Scientist: Which surface of the target does this antibody Fv cover?

Colleague: A mostly helical face, with an adjoining loop, on a putative MarR family transcriptional regulator from Rhodococcus. The complexes are computed models, so every structure and binding outcome is predicted, not measured.

Scientist: The target sequence is: MERSRGLPTDRPAVGQLLVRLLHEFRRELSEPMAARGYGDIRPPHLQIFGNIGWDGRRLTEIAARAELSLSAASELINDLEELGYVERVPDARDRRAKLVVPTVRGRQALQDAAVRVAEIERHWGSLVGHDRFDDACYLLSSLLDELNPEGR

The starting binder is: VH: QVQLVQSGAEVKKPGSSVKVSCKASGGGFRYHEYHWVRQAPGQGLEWMGGIDPKDGTTDYNQRFKGRVTITADESTSTAYMELSSLRSEDTAVYYCARLENFWFGLTVIAYWGQGTLVTVSS VL: DIVMTQTPLSLSVTPGQPASISCRSSQSKVSPYGSALFHWYLQKPGQSPQLLIYFTSYRASGVPDRFSGSGSGTDFTLKISRVEAEDVGVYYCMQQSGFPYTFGQGTKLEIK

This is the structural model for those sequences.
């Protein structure tokens, strides 16, 4: 069986597939977002922006989700705040803590990005068959669940 | 393609319970929320609640909390809504609906079942 | 609860003419931090509701470009640039930013 197999010679290894697909995804996201007026968001900002979420998060949680040090995350959040995409507000559940929350402009960018991602998935599905694309995505999601059973 | 197929129409007496099923096709049942919306004859749409099959988390409209129970069975890709202590004003078409997922946790109620007529009469 | 108020409640339109439906949310902040998640649904006679416009202005798959949505704050509008016979039914606005999710009371569109 099955406990291990050699790497295939007729396709890239999984790590290479993931890196190359991430590159293609970022290209298809960035160009239309820039055209909508979000061109001031650069690749380092994209890593942080995606981890803030619709309702905001504490900086420590954002840093953990982005796999960044607290200081690196803080610098990127400061940039996004200066650009007008996020702000810091007191956490209603613990007023000694701060949440990083999207501004009105930030929420519009998140919404437009969410729609663009759905467009990317429809486009990629059309290239290989929508049912096949969906099955592949569900397989990848199941794999992530197995690799990280406690969370995301 | 997503399809939501609901159980057939029911006639119930006041004080009894009804349980409506909603079988989903198209894969990925555990990764989408399933919500229930009802429509009384000649009336508008009323959201009742929803469930996330992945962890069983539910949200209920407080108007129905205490009388409505929403469940999901991942093994059969089926969501259920049970309404207890039925009254004549519960006569309605009950729709199940599946949310479409977007990045950042954004969702929209996007796919609807055919509806199930529940008639409550003496 | 957030009340979604539609106007008009009934609309009779000659084929080929434009139509406009307004929806007003009772609250400008359906979450502490921003705009409502706001959608439009069409329920054709004898059918289930179907998603028409989501996130205020995005058309659902298969929806013709004669349908457009706009709005900000508490005021949202659905426009049909040229009404066709297949557009008859009841139009509902809906907010999905705060529990309970709520719909407008509906606007019945008929052909004159």
């Amino acid at each position: 069986m099955e406990r291990s197999r050699g790497l295939p010679t007729d396709r890239p290894a999984v790590g290479q597939l993931l890196v190359r697909l991430l590159h293609e995804f970022r290209r298809e996201l960035s160009e239309p977002m820039a055209a909508r007026g979000y061109g001031d968001i650069r690749p380092p900002h994209l890593q942080i922006f995606g981890n803030i979420g619709w309702d905001g998060r504490r900086l420590t949680e954002i840093a953990a989700r982005a796999e960044l040090s607290l200081s690196a995350a803080s610098e990127l959040i400061n940039d996004l705040e200066e650009l007008g995409y996020v702000e810091r507000v007191p956490d209603a559940r613990d007023r000694r803590a701060k949440l990083v929350v999207p501004t009105v402009r930030g929420r519009q960018a998140l919404q437009d990005a969410a729609v663009r991602v759905a467009e990317i998935e429809r486009h990629w599905g059309s290239l290989v068959g929508h049912d096949r694309f969906d099955d592949a995505c569900y397989l990848l999601s199941s794999l992530l669940d197995e690799l990280n059973p406690e969370g995301r | 393609q997503v399809q939501l197929v609901q159980s057939g129409a029911e006639v119930k007496k006041p004080g009894s319970s009804v349980k409506v099923s909603c079988k989903a096709s198209g894969g990925g049942f555990r990764y989408h929320e399933y919500h229930w919306v009802r429509q009384a004859p000649g009336q508008g749409l009323e959201w009742m609640g929803g469930i996330d099959p992945k962890d069983g988390t539910t949200d209920y409209n407080q108007r129905f909390k205490g009388r409505v129970t929403i469940t999901a069975d991942e093994s059969t890709s089926t969501a259920y809504m049970e309404l207890s202590s039925l009254r004549s004003e519960d006569t309605a078409v009950y729709y199940c609906a599946r949310l479409e997922n977007f990045w950042f946790g954004l969702t929209v109620i996007a796919y609807w079942g055919q509806g199930t007529l529940v008639t409550v009469s003496s | 609860d957030i009340v979604m108020t539609q106007t008009p409640l009934s609309l009779s339109v000659t084929p080929g003419q434009p139509a406009s439906i307004s929806c007003r949310s009772s609250q400008s902040k359906v979450s502490p931090y921003g705009s409502a998640l706001f959608h439009w649904y069409l329920q054709k006679p004898g059918q289930s509701p179907q998603l028409l416009i989501y996130f205020t202005s995005y058309r659902a798959s298969g929806v013709p470009d004669r349908f457009s949505g706009s709005g900000s704050g508490t005021d949202f509008t659905l426009k049909i640039s040229r009404v066709e016979a297949e557009d008859v039914g009841v139009y509902y606005c809906m907010q999905q930013s705060g529990f309970p999710y709520t719909f407008g009371q509906g606007t019945k569109l008929e052909i004159k």

Numbering is sequential along each chain, with binder residues labelled heavy or light. Each candidate is compared with the reference, the best design so far. Does heavy F102N make the binder less effective?

Colleague: Yes, far less effective in the prediction. This CDR-H3 phenylalanine rests on target A114, V115 and A118. With asparagine, no reliable binding arrangement emerges, plausibly because a small polar amide suits that nonpolar patch poorly.

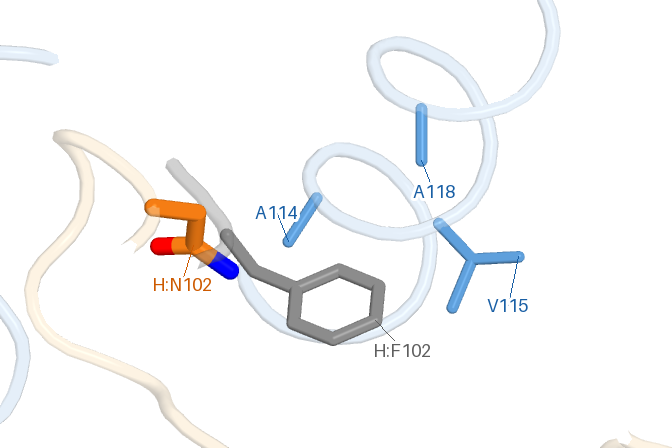
Heavy F102N overlaid on the reference pose, with the old side chain gray, the new one orange, and target A114, V115 and A118 blue. Here and below, any dashes link polar atoms that lie close in one sampled model; some don't hold up in repeat predictions, and the text doesn't count them.

Scientist: Is heavy Y31H + light F55H harmful or helpful to the complex?

Colleague: Very harmful, as modelled. Heavy Y31 in CDR-H1 lies against target Y138, and light F55 in CDR-L2 against target Q111 and V115. The more polar histidines may pack less well, but the candidate's placement is uncertain and neither substitution can be blamed alone.

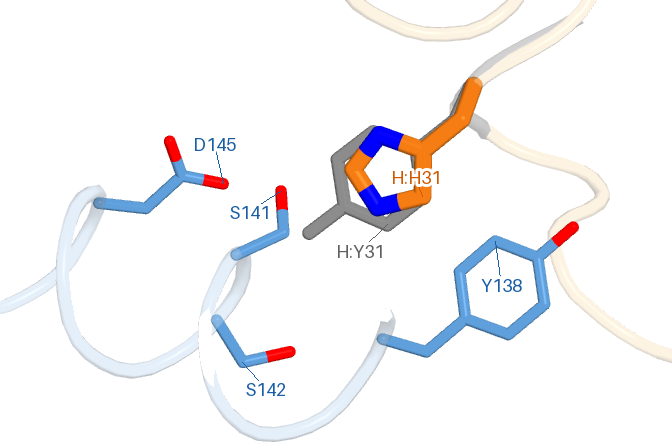
Heavy Y31H overlaid on the reference pose, near target Y138, S141, S142 and D145.

Scientist: Is binding lost with heavy F102I?

Colleague: Yes, predicted binding declines sharply, and no dependable pose remains. Isoleucine is hydrophobic too, so the patch around target A114 seems to need the ring's shape or reach as well.

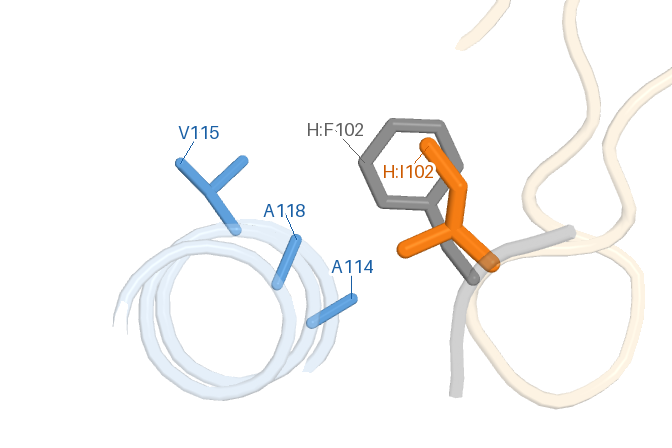
Heavy F102I overlaid on the reference pose, beside target A114, V115 and A118.

Scientist: Assess whether heavy G28Y + light G34R damages binding.

Colleague: It doesn't; predicted binding improves, and this becomes the reference. In CDR-H1, heavy G28 only grazes target Y138, whereas tyrosine lies against D134, D135 and Y138 and hydrogen-bonds to the side chain and backbone of D135. Light position 34, in CDR-L1, just brushes target R107 before and after. Either substitution could supply the gain.

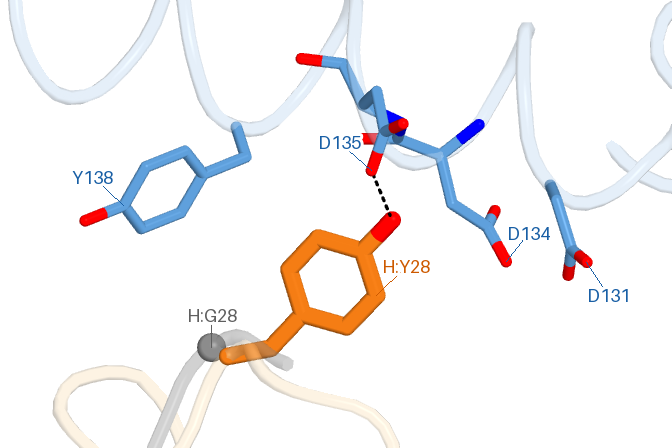
Heavy G28Y beside target D131, D134, D135 and Y138.

Scientist: Does heavy Y28S render the binder less effective?

Colleague: No, it is predicted to be about equally effective. Serine still meets target Y138 but gives up the aspartate contacts, which suggests they are dispensable. Meanwhile, heavy F102 picks up target V115 and heavy W103 picks up target G50. The reference keeps tyrosine.

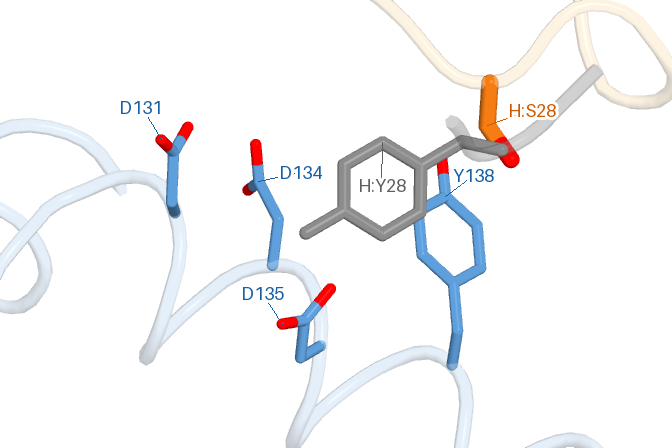
Heavy Y28S beside target D131, D134, D135 and Y138.

Scientist: Does heavy F102V harm or help the complex?

Colleague: It harms the modelled complex greatly. Phenylalanine spans target A114 and A118 in the reference, while valine reaches only A114. It appears too short, and new packing between heavy H32 and target Y138 doesn't compensate.

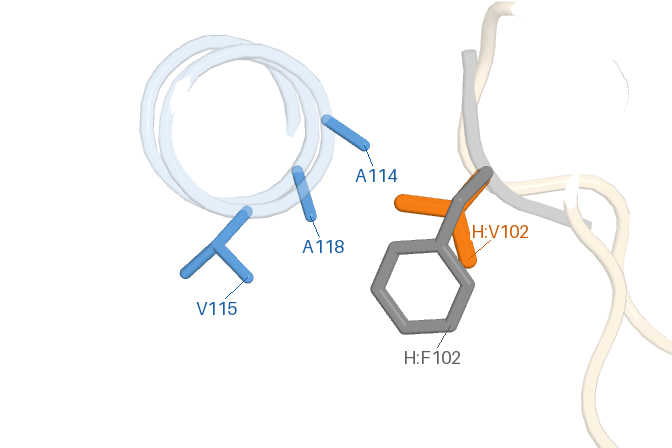
Heavy F102V facing target A114, V115 and A118.

Scientist: Is binding lost with light P100L?

Colleague: No, predicted binding increases, and the leucine joins the reference. Neither residue at this CDR-L3 position makes lasting contact with the target. Elsewhere, light Y33 gains a hydrogen bond to the backbone of target P90, and the light S35 backbone gains one to target W54. Replacing proline may let neighbouring loops settle differently, an indirect effect.

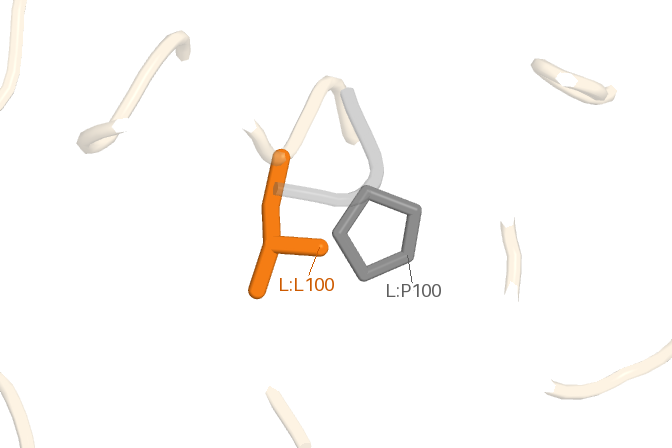
Light P100L, with no target residue close enough to be drawn.

Scientist: Assess whether heavy Y31F damages binding.

Colleague: It doesn't; computed binding is stable. Either ring sits against target Y138, so the hydroxyl seems unnecessary in this setting. Light S35 gains a hydrogen bond to target R107, while heavy Y28 loses its bond to the backbone of target D135. The reference is unchanged.

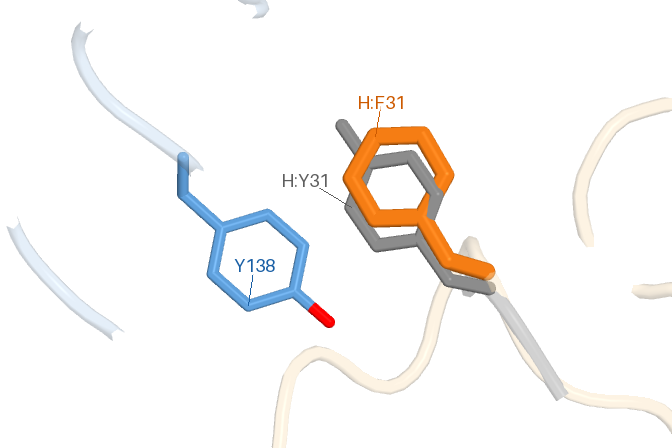
Heavy Y31F next to target Y138.

Scientist: Does heavy F102L + heavy L106V make the binder less effective?

Colleague: Yes, much less effective by prediction. In the reference, heavy F102 covers target A114, V115 and A118, and heavy L106, also in CDR-H3, touches target W54 and Q111. The candidate cannot be placed with confidence. Losing the ring fits the earlier results, though the shorter valine may contribute.

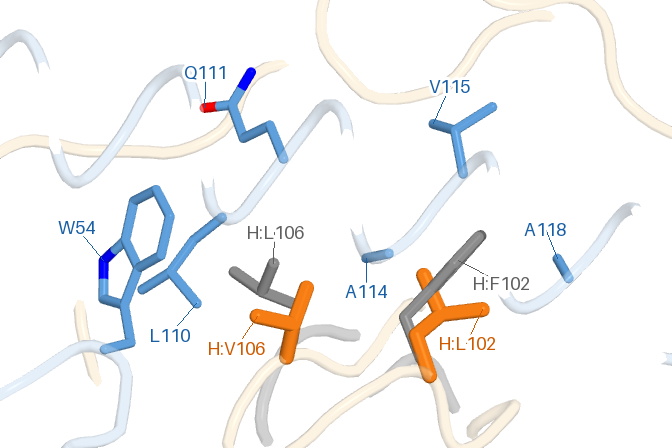
Heavy F102L + heavy L106V among target W54, Q111, A114, V115 and A118.

Scientist: Is heavy F104I + heavy L106F harmful or helpful?

Colleague: Harmful, the prediction says. At heavy 104 in CDR-H3, isoleucine keeps target G50 and L110 but loses A113 and A114. The new ring at heavy 106 adds target L110 and A114 to W54 and Q111. Heavy W103 and light Y33 also gain packing, so the contacts don't readily explain the decline.

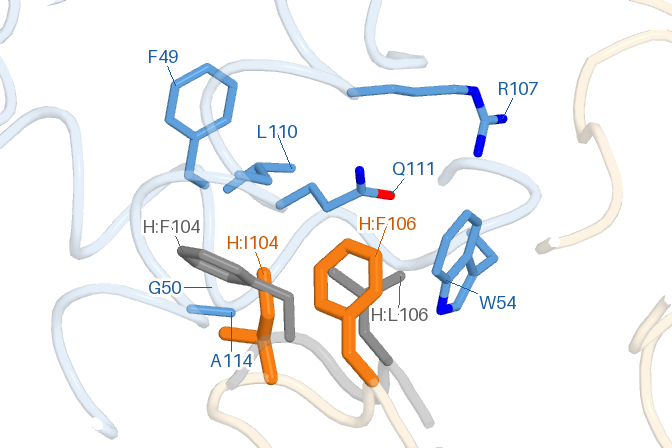
Heavy F104I + heavy L106F among target G50, W54, L110, Q111 and A114.

Scientist: Is binding lost with light S35R + light F55R?

Colleague: Yes, modelled binding falls steeply. In the reference, light S35 nestles against target W54 and R107, and light F55 against target V115. The candidate docks differently, with light R35 skimming target S142 and light R55 forming a salt bridge to target D145. Long, charged side chains probably fit the original site poorly, though their separate effects are unknown.

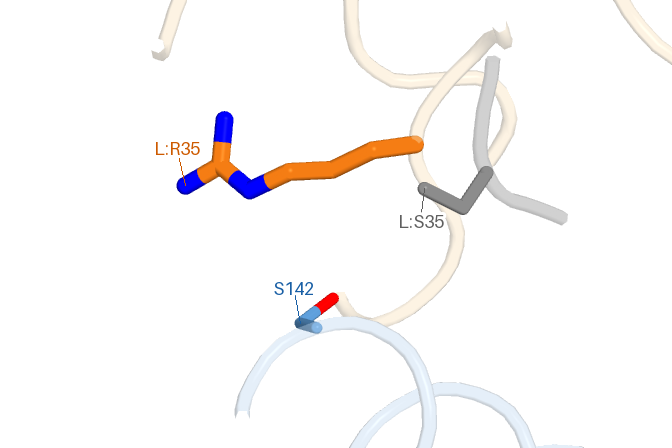
Light S35R near target S142, with the reference binder overlaid on the new pose.

Scientist: Assess whether light A36W + light F55R damages binding.

Colleague: It does; predicted binding suffers badly, with no trustworthy pose. Light A36 in CDR-L1 sits at the edge of target W54, where tryptophan may be too bulky. Arginine again replaces the ring on target V115, making light F55R a shared suspect, although no candidate isolates it.

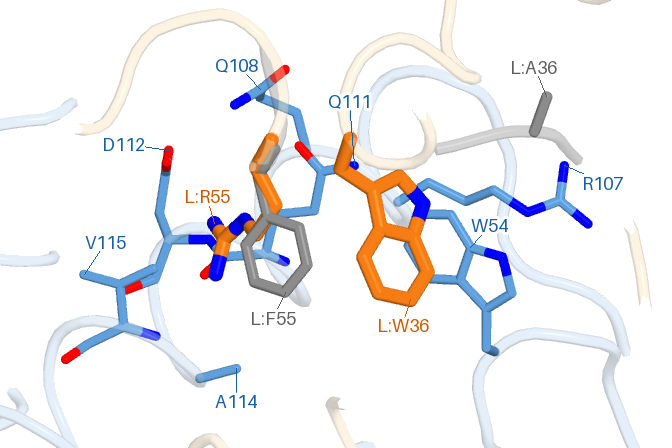
Light A36W + light F55R overlaid on the reference pose, near target W54, Q111, D112 and V115.

Scientist: Does light L37V render the binder less effective?

Colleague: No, about equally effective in the model. Both side chains at this CDR-L1 position reach target W54, so a smaller hydrophobic group apparently suffices. Heavy W103 adds contact with target F25, but the reference retains leucine.

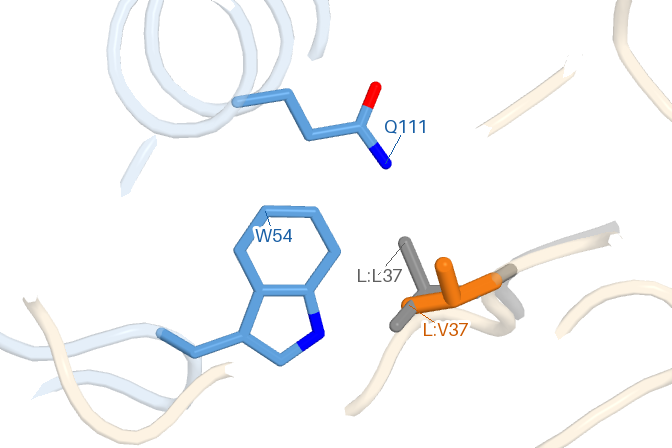
Light L37V beside target W54 and Q111.

Scientist: Is light S35G harmful or helpful?

Colleague: Neither; it is predicted to be roughly neutral. Glycine gives up serine's packing on target W54 and R107 but keeps the backbone hydrogen bond to W54 and adds one to D55. Light Y33 loses its bond to target P90. The backbone seems to matter most at light 35, and serine stays.

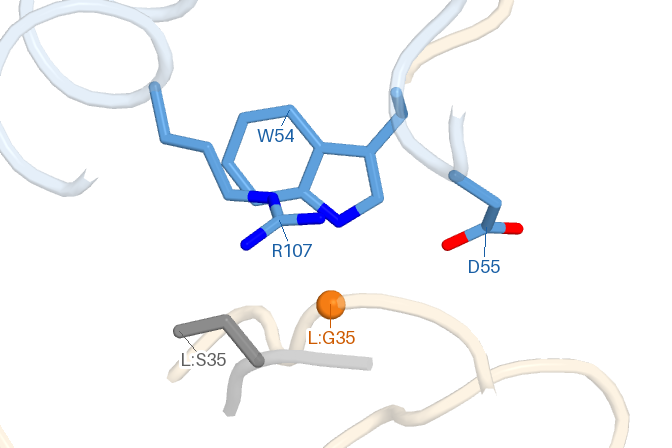
Light S35G beside target W54, D55 and R107.

Scientist: Is binding lost with heavy F104G?

Colleague: No, the prediction shows a gain, and glycine is carried forward. The ring contacts target G50, L110, A113 and A114, whereas glycine merely brushes G50, G53 and W54. Elsewhere, heavy R30 gains a salt bridge to target D145, and heavy Y31 meets target S141 and hydrogen-bonds to D145. Heavy Y28 loses target D134, and light Y33 its bond to target P90. Removing the ring may let the binder settle in a way that favors CDR-H1.

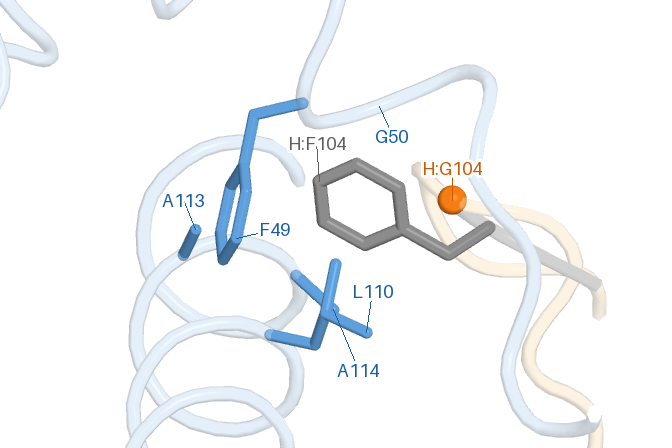
Heavy F104G near target F49, G50, L110, A113 and A114.

Scientist: Which design is best overall?

Colleague: The one carrying heavy G28Y + heavy F104G + light G34R + light P100L. It is predicted to bind far better than the start, with a confidently modelled interface.

Its sequence is: VH: QVQLVQSGAEVKKPGSSVKVSCKASGGYFRYHEYHWVRQAPGQGLEWMGGIDPKDGTTDYNQRFKGRVTITADESTSTAYMELSSLRSEDTAVYYCARLENFWGGLTVIAYWGQGTLVTVSS VL: DIVMTQTPLSLSVTPGQPASISCRSSQSKVSPYRSALFHWYLQKPGQSPQLLIYFTSYRASGVPDRFSGSGSGTDFTLKISRVEAEDVGVYYCMQQSGFLYTFGQGTKLEIK

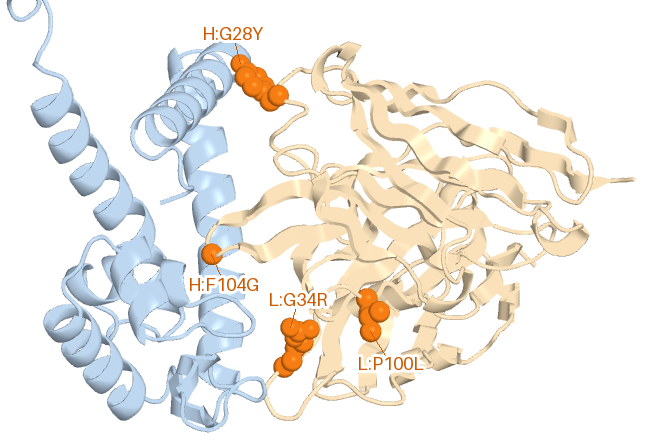
The whole final complex, with the target pale blue, the binder pale orange, and side chains that differ from the start as orange spheres.

Scientist: What does this target want from a binder?

Colleague: The predictions favor a hydrophobic centre, most clearly phenylalanine at heavy 102 over target A114 and A118. Beside it, heavy W103 covers target F49, G50, A113, A114 and V117, though it is never varied. Heavy L106 and light L37 meet target W54 and Q111, and light F55 covers target Q111 and V115. Valine also serves at light 37, while support for keeping heavy L106 and light F55 comes only from paired substitutions.

Around that centre, the models favor polar partners. Heavy R30 and heavy K54 form salt bridges with target D145, as light R34 does with target D55 in the final complex. Heavy H32 hydrogen-bonds to target Y138, and light Y58 to target R36 and D112. Heavy 28 accepts tyrosine or serine and light 35 serine or glycine. Heavy 31 accepts tyrosine or phenylalanine, at least before its bond to target D145 appears.

They disfavor smaller or polar replacements at heavy 102, and the pairs that put histidine or arginine at light 55. They also prefer glycine at heavy 104 and leucine at light 100, which make little or no contact, so avoid judging a residue only by how much of the target it touches.